The target was the ribosomal silencing factor RsfS from a Bacteroidota bacterium.

Target sequence: MVNEAENDSRQLVDAVVAAMEDKKGLDILFIDFSGMPNTVARYFVICHGNSNTHVNTLADGVIDGARIKTGFKPWNKEGYENAEWILLDYADVVVHIFQETARRFYNLEELWADMEVTKVESKQ

Starting nanobody, numbered sequentially rather than by an antibody scheme: QVQLVETGGGLVQPGGSLRLSCTASGFTSTRIASTWYRQAPGKQRELVAVIIVIGGYTNYTDSVRGRFTISRDNTKNMVYLQMNSLKPEDTAVYYCNVDNSDSWGQGTQVTVSS

Computed backbone of the complex, before any changes:
């Protein structure tokens, strides 16, 4: 029974990324905090959409895709009111789906530029 | 259930200062970010300032940059907005938010008038 929680978190990241790709998420990346002691999350997964409708579609796609592939549901969901930044909280994995202007404003990925960041190449 | 309480608003002359405070109760800890928004009558609620919990990164909308400062008290789950050089266009109800929650407090009125 070795590190099943770590495998589950990475499987969730992979499912989220796949769902983001399926719904044409832009500039998909994830940040691995596993090298940092005492972090409150293990992974952030980040992308943006080009409209509030696209951001909503991405969020719904992530929830459905992650549930189908891993069985996990988010513990908390926020930001649907205007869909400038939707946050899906899976505890060890936190998903951030922005409109581009909000993404630049919050700048989450630049804060962690020295961490292990994996940028997902766009398909198409 | 999260409850957000904003305080510190008031009537102030142009060029004046105010310090807003935000207390979140019924909530463990802000994990990602604390923000200030404002809403003038008949307008949409707009972002004013953000502070990211880890690392302390801050950002501001252009119209307040250099005049407003967001800060956190790391020990009390409190967020502040220091507002200097206030202008009539800063008149609004100010709201704090944590982790981009869809739950909102009553806000605190800031009125800048001579």
């Amino acid at each position: 029974m070795v590190n099943e929680a770590e495998n589950d978190s990475r499987q969730l990241v992979d499912a989220v990324v796949a769902a983001m790709e399926d719904k044409k998420g832009l500039d998909i990346l994830f940040i691995d905090f596993s090298g940092m002691p005492n972090t409150v999350a293990r992974y952030f997964v980040i992308c943006h959409g080009n409209s509030n409708t696209h951001v909503n579609t991405l969020a719904d796609g992530v929830i459905d895709g992650a549930r189908i592939k891993t069985g996990f549901k988010p513990w908390n969901k926020e930001g649907y009111e205007n869909a400038e930044w939707i946050l899906l909280d899976y505890a060890d994995v936190v998903v951030h789906i922005f409109q581009e202007t909000a993404r630049r404003f919050y700048n989450l990925e630049e804060l962690w530029a020295d961490m292990e960041v994996t940028k997902v190449e766009s398909k198409q | 259930q999260v409850q957000l309480v904003e305080t510190g608003g008031g009537l102030v002359q142009p060029g004046g200062s105010l310090r807003l405070s935000c207390t979140a109760s019924g909530f463990t800890s802000t994990r990602i970010a604390s923000t200030w928004y404002r809403q003038a009558p008949g307008k949409q609620r707009e972002l004013v300032a953000v502070i990211i919990v880890i690392g302390g990164y801050t950002n501001y909308t252009d119209s307040v940059r250099g005049r407003f400062t967001i800060s956190r008290d790391n020990t009390k789950n409190m967020v502040y907005l220091q507002m200097n050089s206030l202008k009539p266009e800063d008149t609004a109800v100010y709201y704090c938010n944590v982790d981009n929650s869809d739950s909102w407090g009553q806000g605190t009125q800031v009125t800048v008038s001579s």

All structures and effects on binding described here were computational predictions, not measurements.

## Candidate 1: p.Ile52Lys

With p.Ile52Lys, predicted binding to the target became far worse. Binder Ile52, in CDR2, had rested against target Leu108 and Leu111, whereas the lysine variant could not be placed reliably. A charged group was probably ill suited to this hydrophobic helical surface.

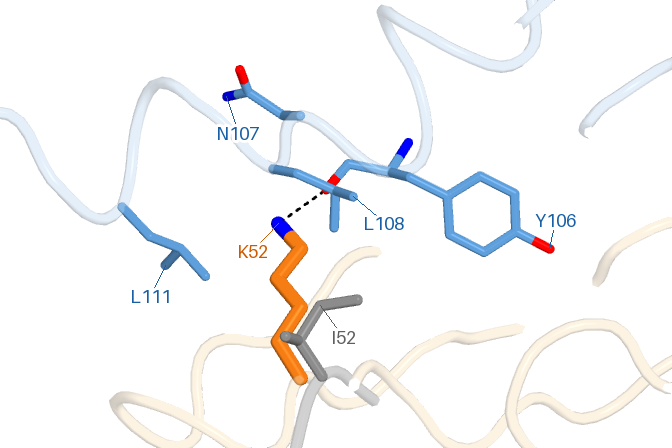
The p.Ile52Lys site, with the old side chain in gray, the new one in orange, and target Tyr106, Asn107, Leu108 and Leu111 in blue. Each close-up shows one of several predicted models, with close polar atoms joined by dashes; the discussion ignores those that don't recur across predictions.

## Candidate 2: p.Arg31Ser, p.Tyr57Ile, p.Asn100Gly

The modelled grip of the variant combining p.Arg31Ser, p.Tyr57Ile and p.Asn100Gly loosened greatly. The original residues, one in each CDR, had all hydrogen-bonded to the target backbone, and binder Arg31 had also formed a salt bridge with target Asp89. No dependable complex emerged, and the loss could not be assigned to any one mutation.

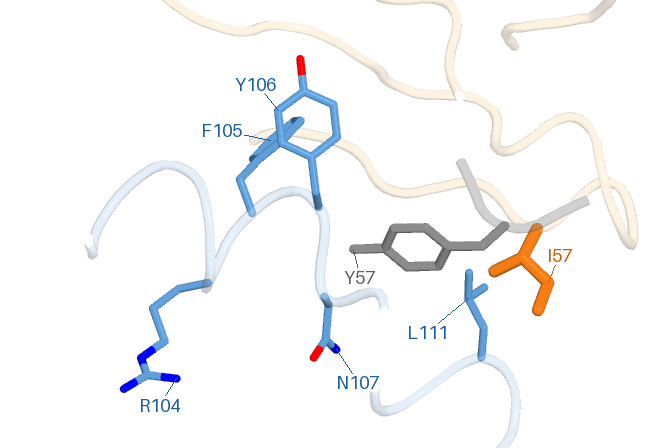
The p.Tyr57Ile site beside target Phe105, Asn107 and Leu111.

## Candidate 3: p.Ile32Phe, p.Asn59Thr, p.Ser101Gly

In brief, the prediction for p.Ile32Phe, p.Asn59Thr and p.Ser101Gly together was far worse. In CDR1, Phe32 retained target Phe44, Trp85 and His96 but exchanged Leu87 and Leu108 for Phe98 and Trp112. In CDR2, both Thr59 and Tyr57 lacked the earlier hydrogen bonds to the backbone of target Phe105, while CDR3 position 101 remained peripheral. Either disturbance may have contributed.

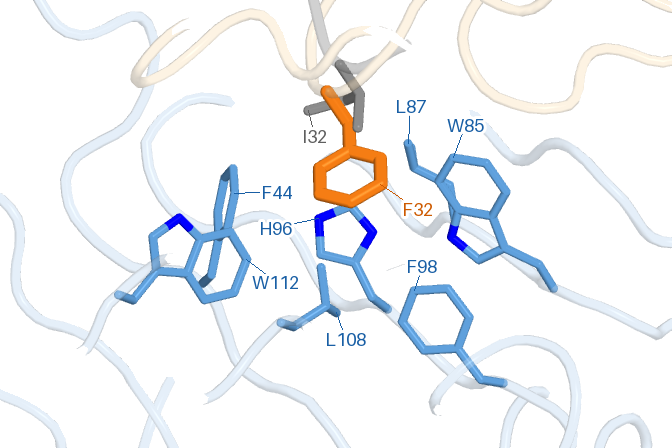
The p.Ile32Phe site among target Phe44, Trp85, His96, Phe98 and Trp112.

## Candidate 4: p.Asn59Tyr

Compared with the running best, the binder carrying p.Asn59Tyr showed a large loss of predicted affinity. Binder Asn59 had touched target Phe105 and hydrogen-bonded to its backbone. The variant had no trustworthy binding geometry, possibly because tyrosine was too large to reproduce that close polar contact.

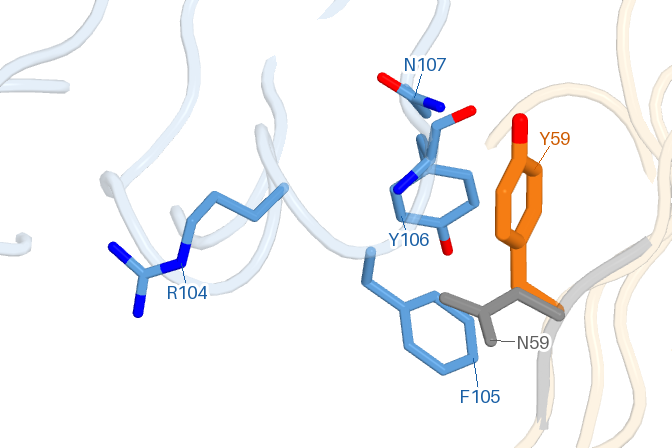
The p.Asn59Tyr variant laid onto the earlier design's pose, near target Arg104, Phe105 and Tyr106.

## Candidate 5: p.Ile54Leu

The mutation p.Ile54Leu gave essentially no change in predicted binding. In CDR2, leucine preserved isoleucine's contact with target Trp112 and also reached Phe33 and Met36. The additional hydrophobic contact brought no evident benefit, and the starting design remained the running best.

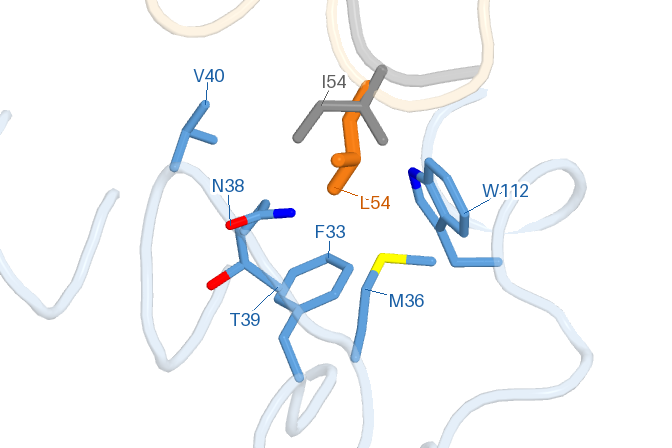
The p.Ile54Leu site with target Phe33, Met36 and Trp112.

## Candidate 6: p.Asp102Tyr

In the case of p.Asp102Tyr, computed binding worsened. Asp102, in CDR3, had hydrogen-bonded to the backbone of target Gly79, Tyr80 and Glu81. Tyrosine lay against target Glu78 and kept the main-chain bond to it, but lost those loop bonds, and binder Asn100 and Trp104 lost theirs to the same loop. This apparently outweighed removing a negative charge from an acidic neighbourhood.

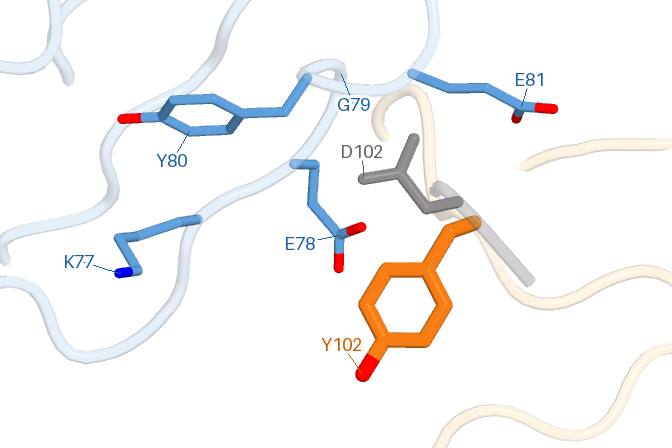
The p.Asp102Tyr site along target Lys77 to Glu81.

## Candidate 7: p.Asn59Ser

The predicted hold of the p.Asn59Ser variant on the target loosened. Serine still bonded to the backbone of target Phe105 but no longer packed against that residue, and binder Tyr57 lost its own bond there. The shorter side chain seemed to support this part of CDR2 less well.

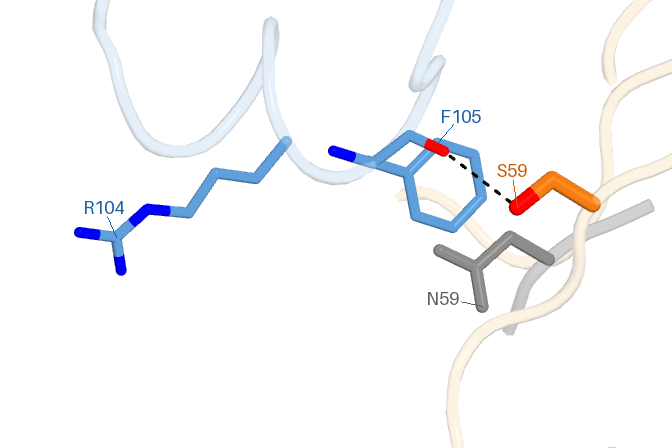
The p.Asn59Ser site beside target Arg104 and Phe105.

## Candidate 8: p.Arg31Met, p.Ile32Val, p.Asp102Lys

Put simply, p.Arg31Met, p.Ile32Val and p.Asp102Lys were jointly predicted to be much worse. They removed the binder's charged partner for target Asp89, shortened a hydrophobic side chain facing target Phe44 and Trp85, and reversed the charge beside the target's Gly79 loop. No reliable arrangement was found, and the individual effects remained unresolved.

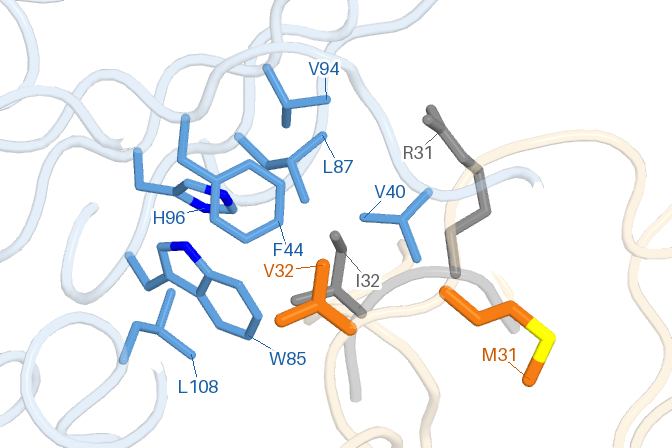
The p.Ile32Val and p.Arg31Met sites near target Val40, Phe44, Trp85 and Leu87.

## Candidate 9: p.Asp102Asn

Relative to the running best, the p.Asp102Asn binder showed a loss of computed affinity. Asparagine only grazed target Glu78 and Glu81, and the loop hydrogen bonds made by aspartate disappeared, as did those from binder Asn100 and Trp104. Since the two residues are similar in size, the carboxylate itself probably mattered, as an acceptor for backbone NH groups.

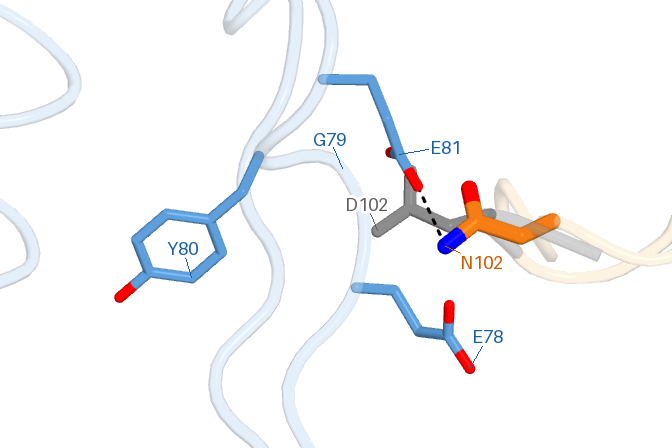
The p.Asp102Asn site with target Glu78, Gly79, Tyr80 and Glu81.

## Candidate 10: p.Thr35Leu

The mutation p.Thr35Leu yielded a better predicted binder. Like threonine, leucine at this CDR1 position lay against target Tyr106, and binder Ser101 gained a hydrogen bond to target Glu78. The larger nonpolar side chain may have fitted the ring better, although the contacts did not establish this. This candidate became the running best.

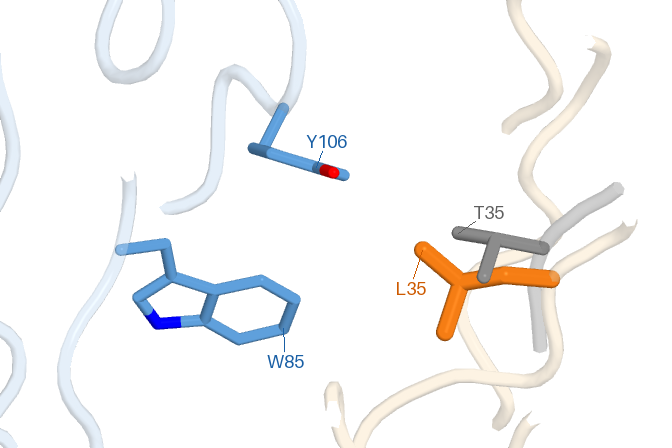
The p.Thr35Leu site near target Trp85 and Tyr106.

## Candidate 11: p.Ile54Arg

With p.Ile54Arg, predicted binding improved. In the running best, binder Ile54 had contacted target Val40 and Trp112. Arginine kept the Trp112 contact, reached target Leu111 and formed a salt bridge with target Asp114. Its aliphatic stem and charged tip plausibly suited this mixed surface, offering a pairing that leucine could not. It was carried forward alongside Leu35.

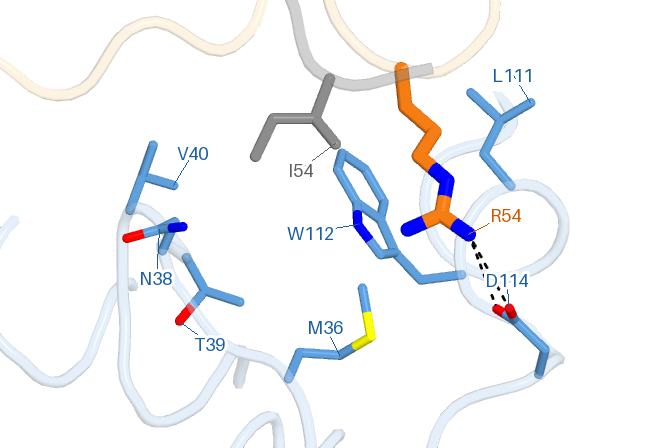
The p.Ile54Arg site with target Val40, Leu111, Trp112 and Asp114.

## Candidate 12: p.Leu35Thr, p.Ile52Phe, p.Asn100Thr

The modelled grip of the variant carrying p.Leu35Thr, p.Ile52Phe and p.Asn100Thr tightened. The binder's restored Thr35 and framework Tyr37 both hydrogen-bonded to target Tyr106, which Phe52 now touched in addition to target Leu108 and Leu111. Binder Thr100 preserved the bonds to the backbone of target Gly79 and Trp85 while extending its packing to Glu78 and Leu87. Some contacts were lost, including the bond from binder Tyr57 to target Phe105. This comparison could not apportion the gain, and all three mutations joined Arg54 in the running best.

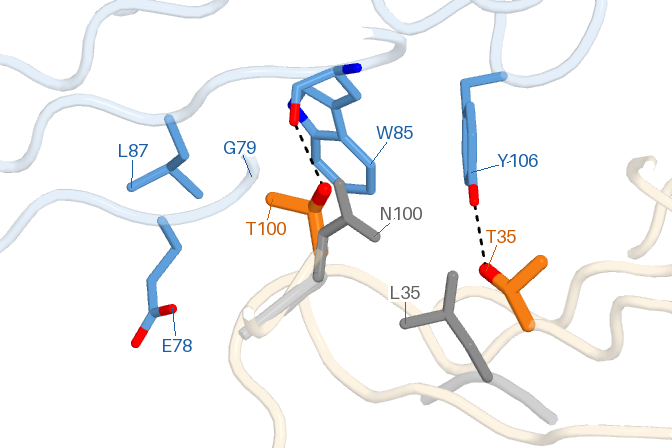
The p.Asn100Thr and p.Leu35Thr sites with target Glu78, Gly79, Trp85, Leu87 and Tyr106.

## Candidate 13: p.Arg31His

In short, the prediction for p.Arg31His was far worse. Binder Arg31 had paired with target Asp89 and bonded to the backbone of Val40, whereas histidine made no persistent contact. Binder Ile32 also lost target Trp85, and binder Arg54 lost target Leu111. Shorter and mostly uncharged, histidine probably could not anchor CDR1 as arginine had.

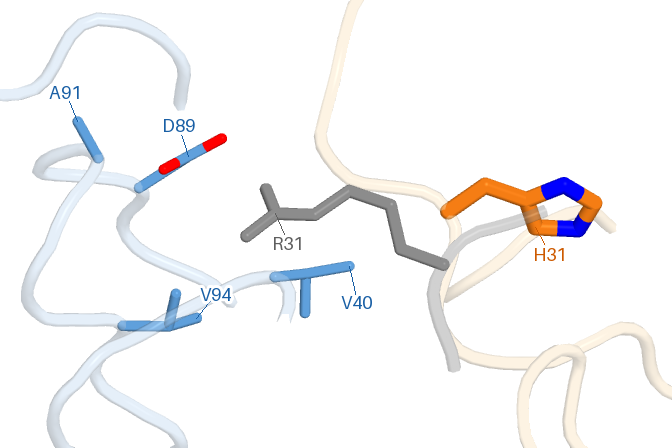
The p.Arg31His site near target Val40, Asp89 and Ala91.

## Candidate 14: p.Arg31Asn, p.Thr100Ser, p.Ser101Asp

Against the running best, the binder carrying p.Arg31Asn, p.Thr100Ser and p.Ser101Asp showed a large fall in expected affinity. Asn31 lost the salt bridge to target Asp89, Ser100 kept its hydrogen bonds but gave up packing against target Glu78 and Leu87, and Asp101 brought a like charge near that glutamate. New contacts from binder Thr28, Ser29 and Thr30 evidently did not compensate. Each mutation could have contributed.

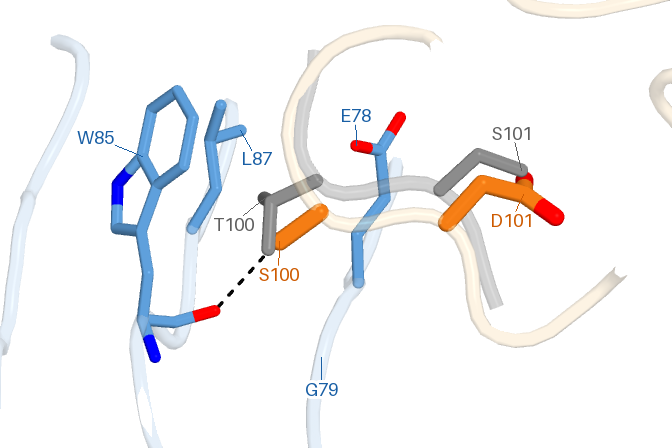
The p.Thr100Ser and p.Ser101Asp sites beside target Glu78, Gly79, Trp85 and Leu87.

## Candidate 15: p.Thr100Asn

The reversion p.Thr100Asn produced a far worse predicted binder. Asparagine retained target Trp85 but lost the packing with Glu78 and Leu87 and the backbone bond to Gly79, while binder Thr35 disengaged from target Tyr106. This isolated the value of Thr100 in this background, where its compact, branched side chain may have helped seat neighbouring parts of the binder.

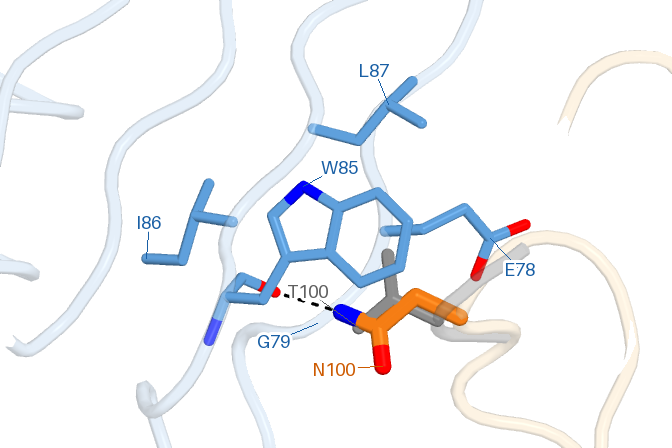
The p.Thr100Asn site with target Glu78, Gly79, Trp85 and Leu87.

## Candidate 16: p.Thr100Gly

As for p.Thr100Gly, computed binding deteriorated sharply. Glycine kept only the backbone bond to target Gly79, losing the bond to Trp85 and all of threonine's packing. The position appeared to need a side chain against the target's strands, and greater CDR3 flexibility may have added to the cost.

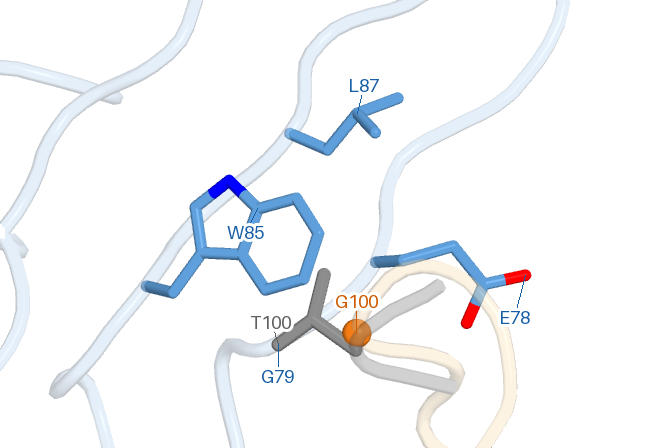
The p.Thr100Gly site facing target Gly79, Trp85 and Leu87.

## Candidate 17: p.Ala33Asp

The predicted hold of the p.Ala33Asp variant weakened greatly. Ala33, in CDR1, had scarcely reached target Tyr106, whereas aspartate lay against target Trp85. The contacts alone did not explain so large an effect, but burying an unpaired charge beside aromatic rings was a plausible cause.

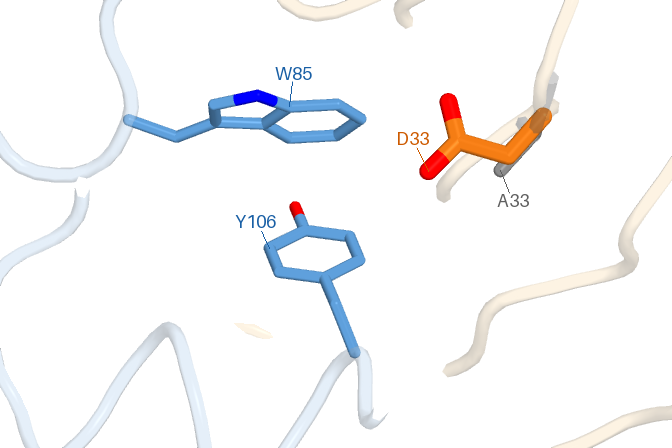
The p.Ala33Asp site near target Trp85 and Tyr106.

## Candidate 18: p.Thr35Ile

In a word, the prediction for p.Thr35Ile was worse. Isoleucine still touched target Tyr106 but lacked threonine's hydrogen bond to it. Leucine, also nonpolar, had been favored over threonine earlier, so the hydroxyl may have become useful only once binder Phe52 and Thr100 were present. Alternatively, isoleucine's branching may have fitted less well than leucine's.

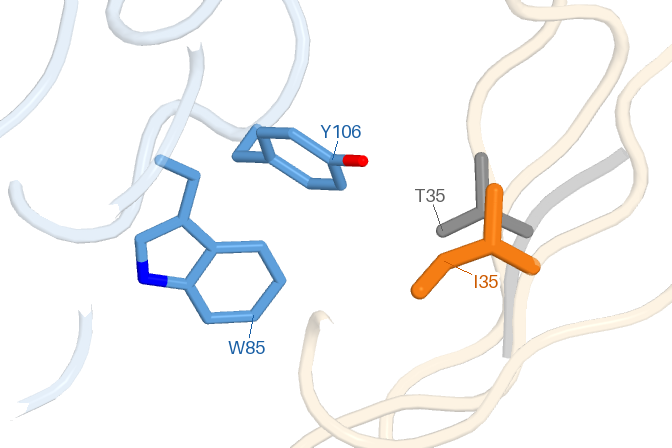
The p.Thr35Ile site with target Trp85 and Tyr106.

## Candidate 19: p.Arg31Asn

Compared with the running best, the p.Arg31Asn binder lost predicted affinity. Asparagine replaced neither of arginine's interactions with target Val40 and Asp89, although binder Ser29 gained a hydrogen bond to the latter. As with histidine, reduced reach and charge were likely causes. The decline was milder than in candidate 14, suggesting that the CDR3 mutations there had added to the loss.

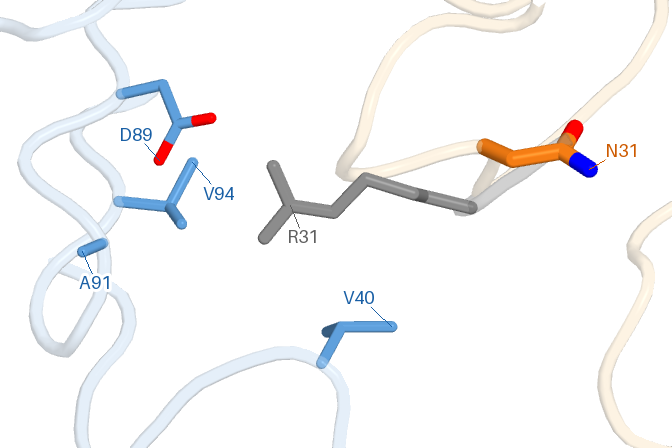
The p.Arg31Asn site near target Val40, Asp89 and Val94.

## Interface preferences

The best design overall was candidate 12, which differed from the start by p.Ile52Phe, p.Ile54Arg and p.Asn100Thr. It was predicted to bind far better than the starting nanobody, with a confidently modelled interface.

Final sequence: QVQLVETGGGLVQPGGSLRLSCTASGFTSTRIASTWYRQAPGKQRELVAVIFVRGGYTNYTDSVRGRFTISRDNTKNMVYLQMNSLKPEDTAVYYCNVDTSDSWGQGTQVTVSS

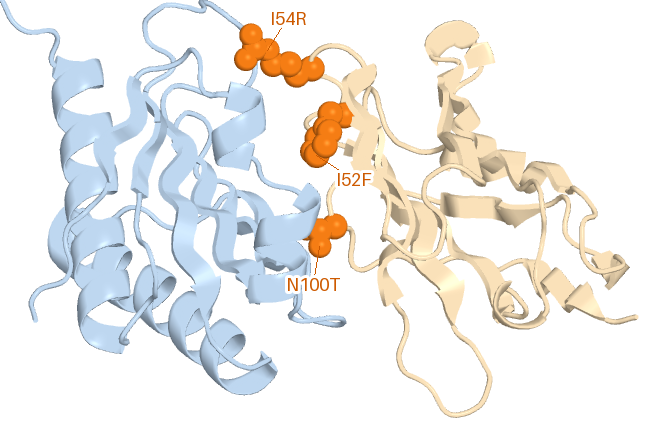
The whole final complex, with the target in pale blue, the binder in pale orange and the side chains that differ from the start as orange spheres.

The predictions favored a hydrophobic centre flanked by specific polar contacts. Binder Ile32 met target Phe44 and Trp85, while binder Leu47, Val50, Phe52 and Tyr57 covered the helical surface around target Phe105, Tyr106, Leu108 and Leu111, although Phe52 was never tested alone. Threonine was preferred at binder position 100, where it combined packing with bonds to the target backbone. At binder position 35, the preference appeared to depend on context, with threonine bonding to target Tyr106 in the final design.

Around this centre, the predictions favored long, positive arginines at binder positions 31 and 54, opposite target Asp89 and Asp114. They also favored binder Asn59 and Asp102 as short hydrogen-bonding partners for the target backbone, the latter despite nearby glutamates. They disfavored charge at binder positions 33 and 52, shorter neutral residues at 31, tyrosine or serine at 59, asparagine or glycine at 100, and removal of the carboxylate at 102.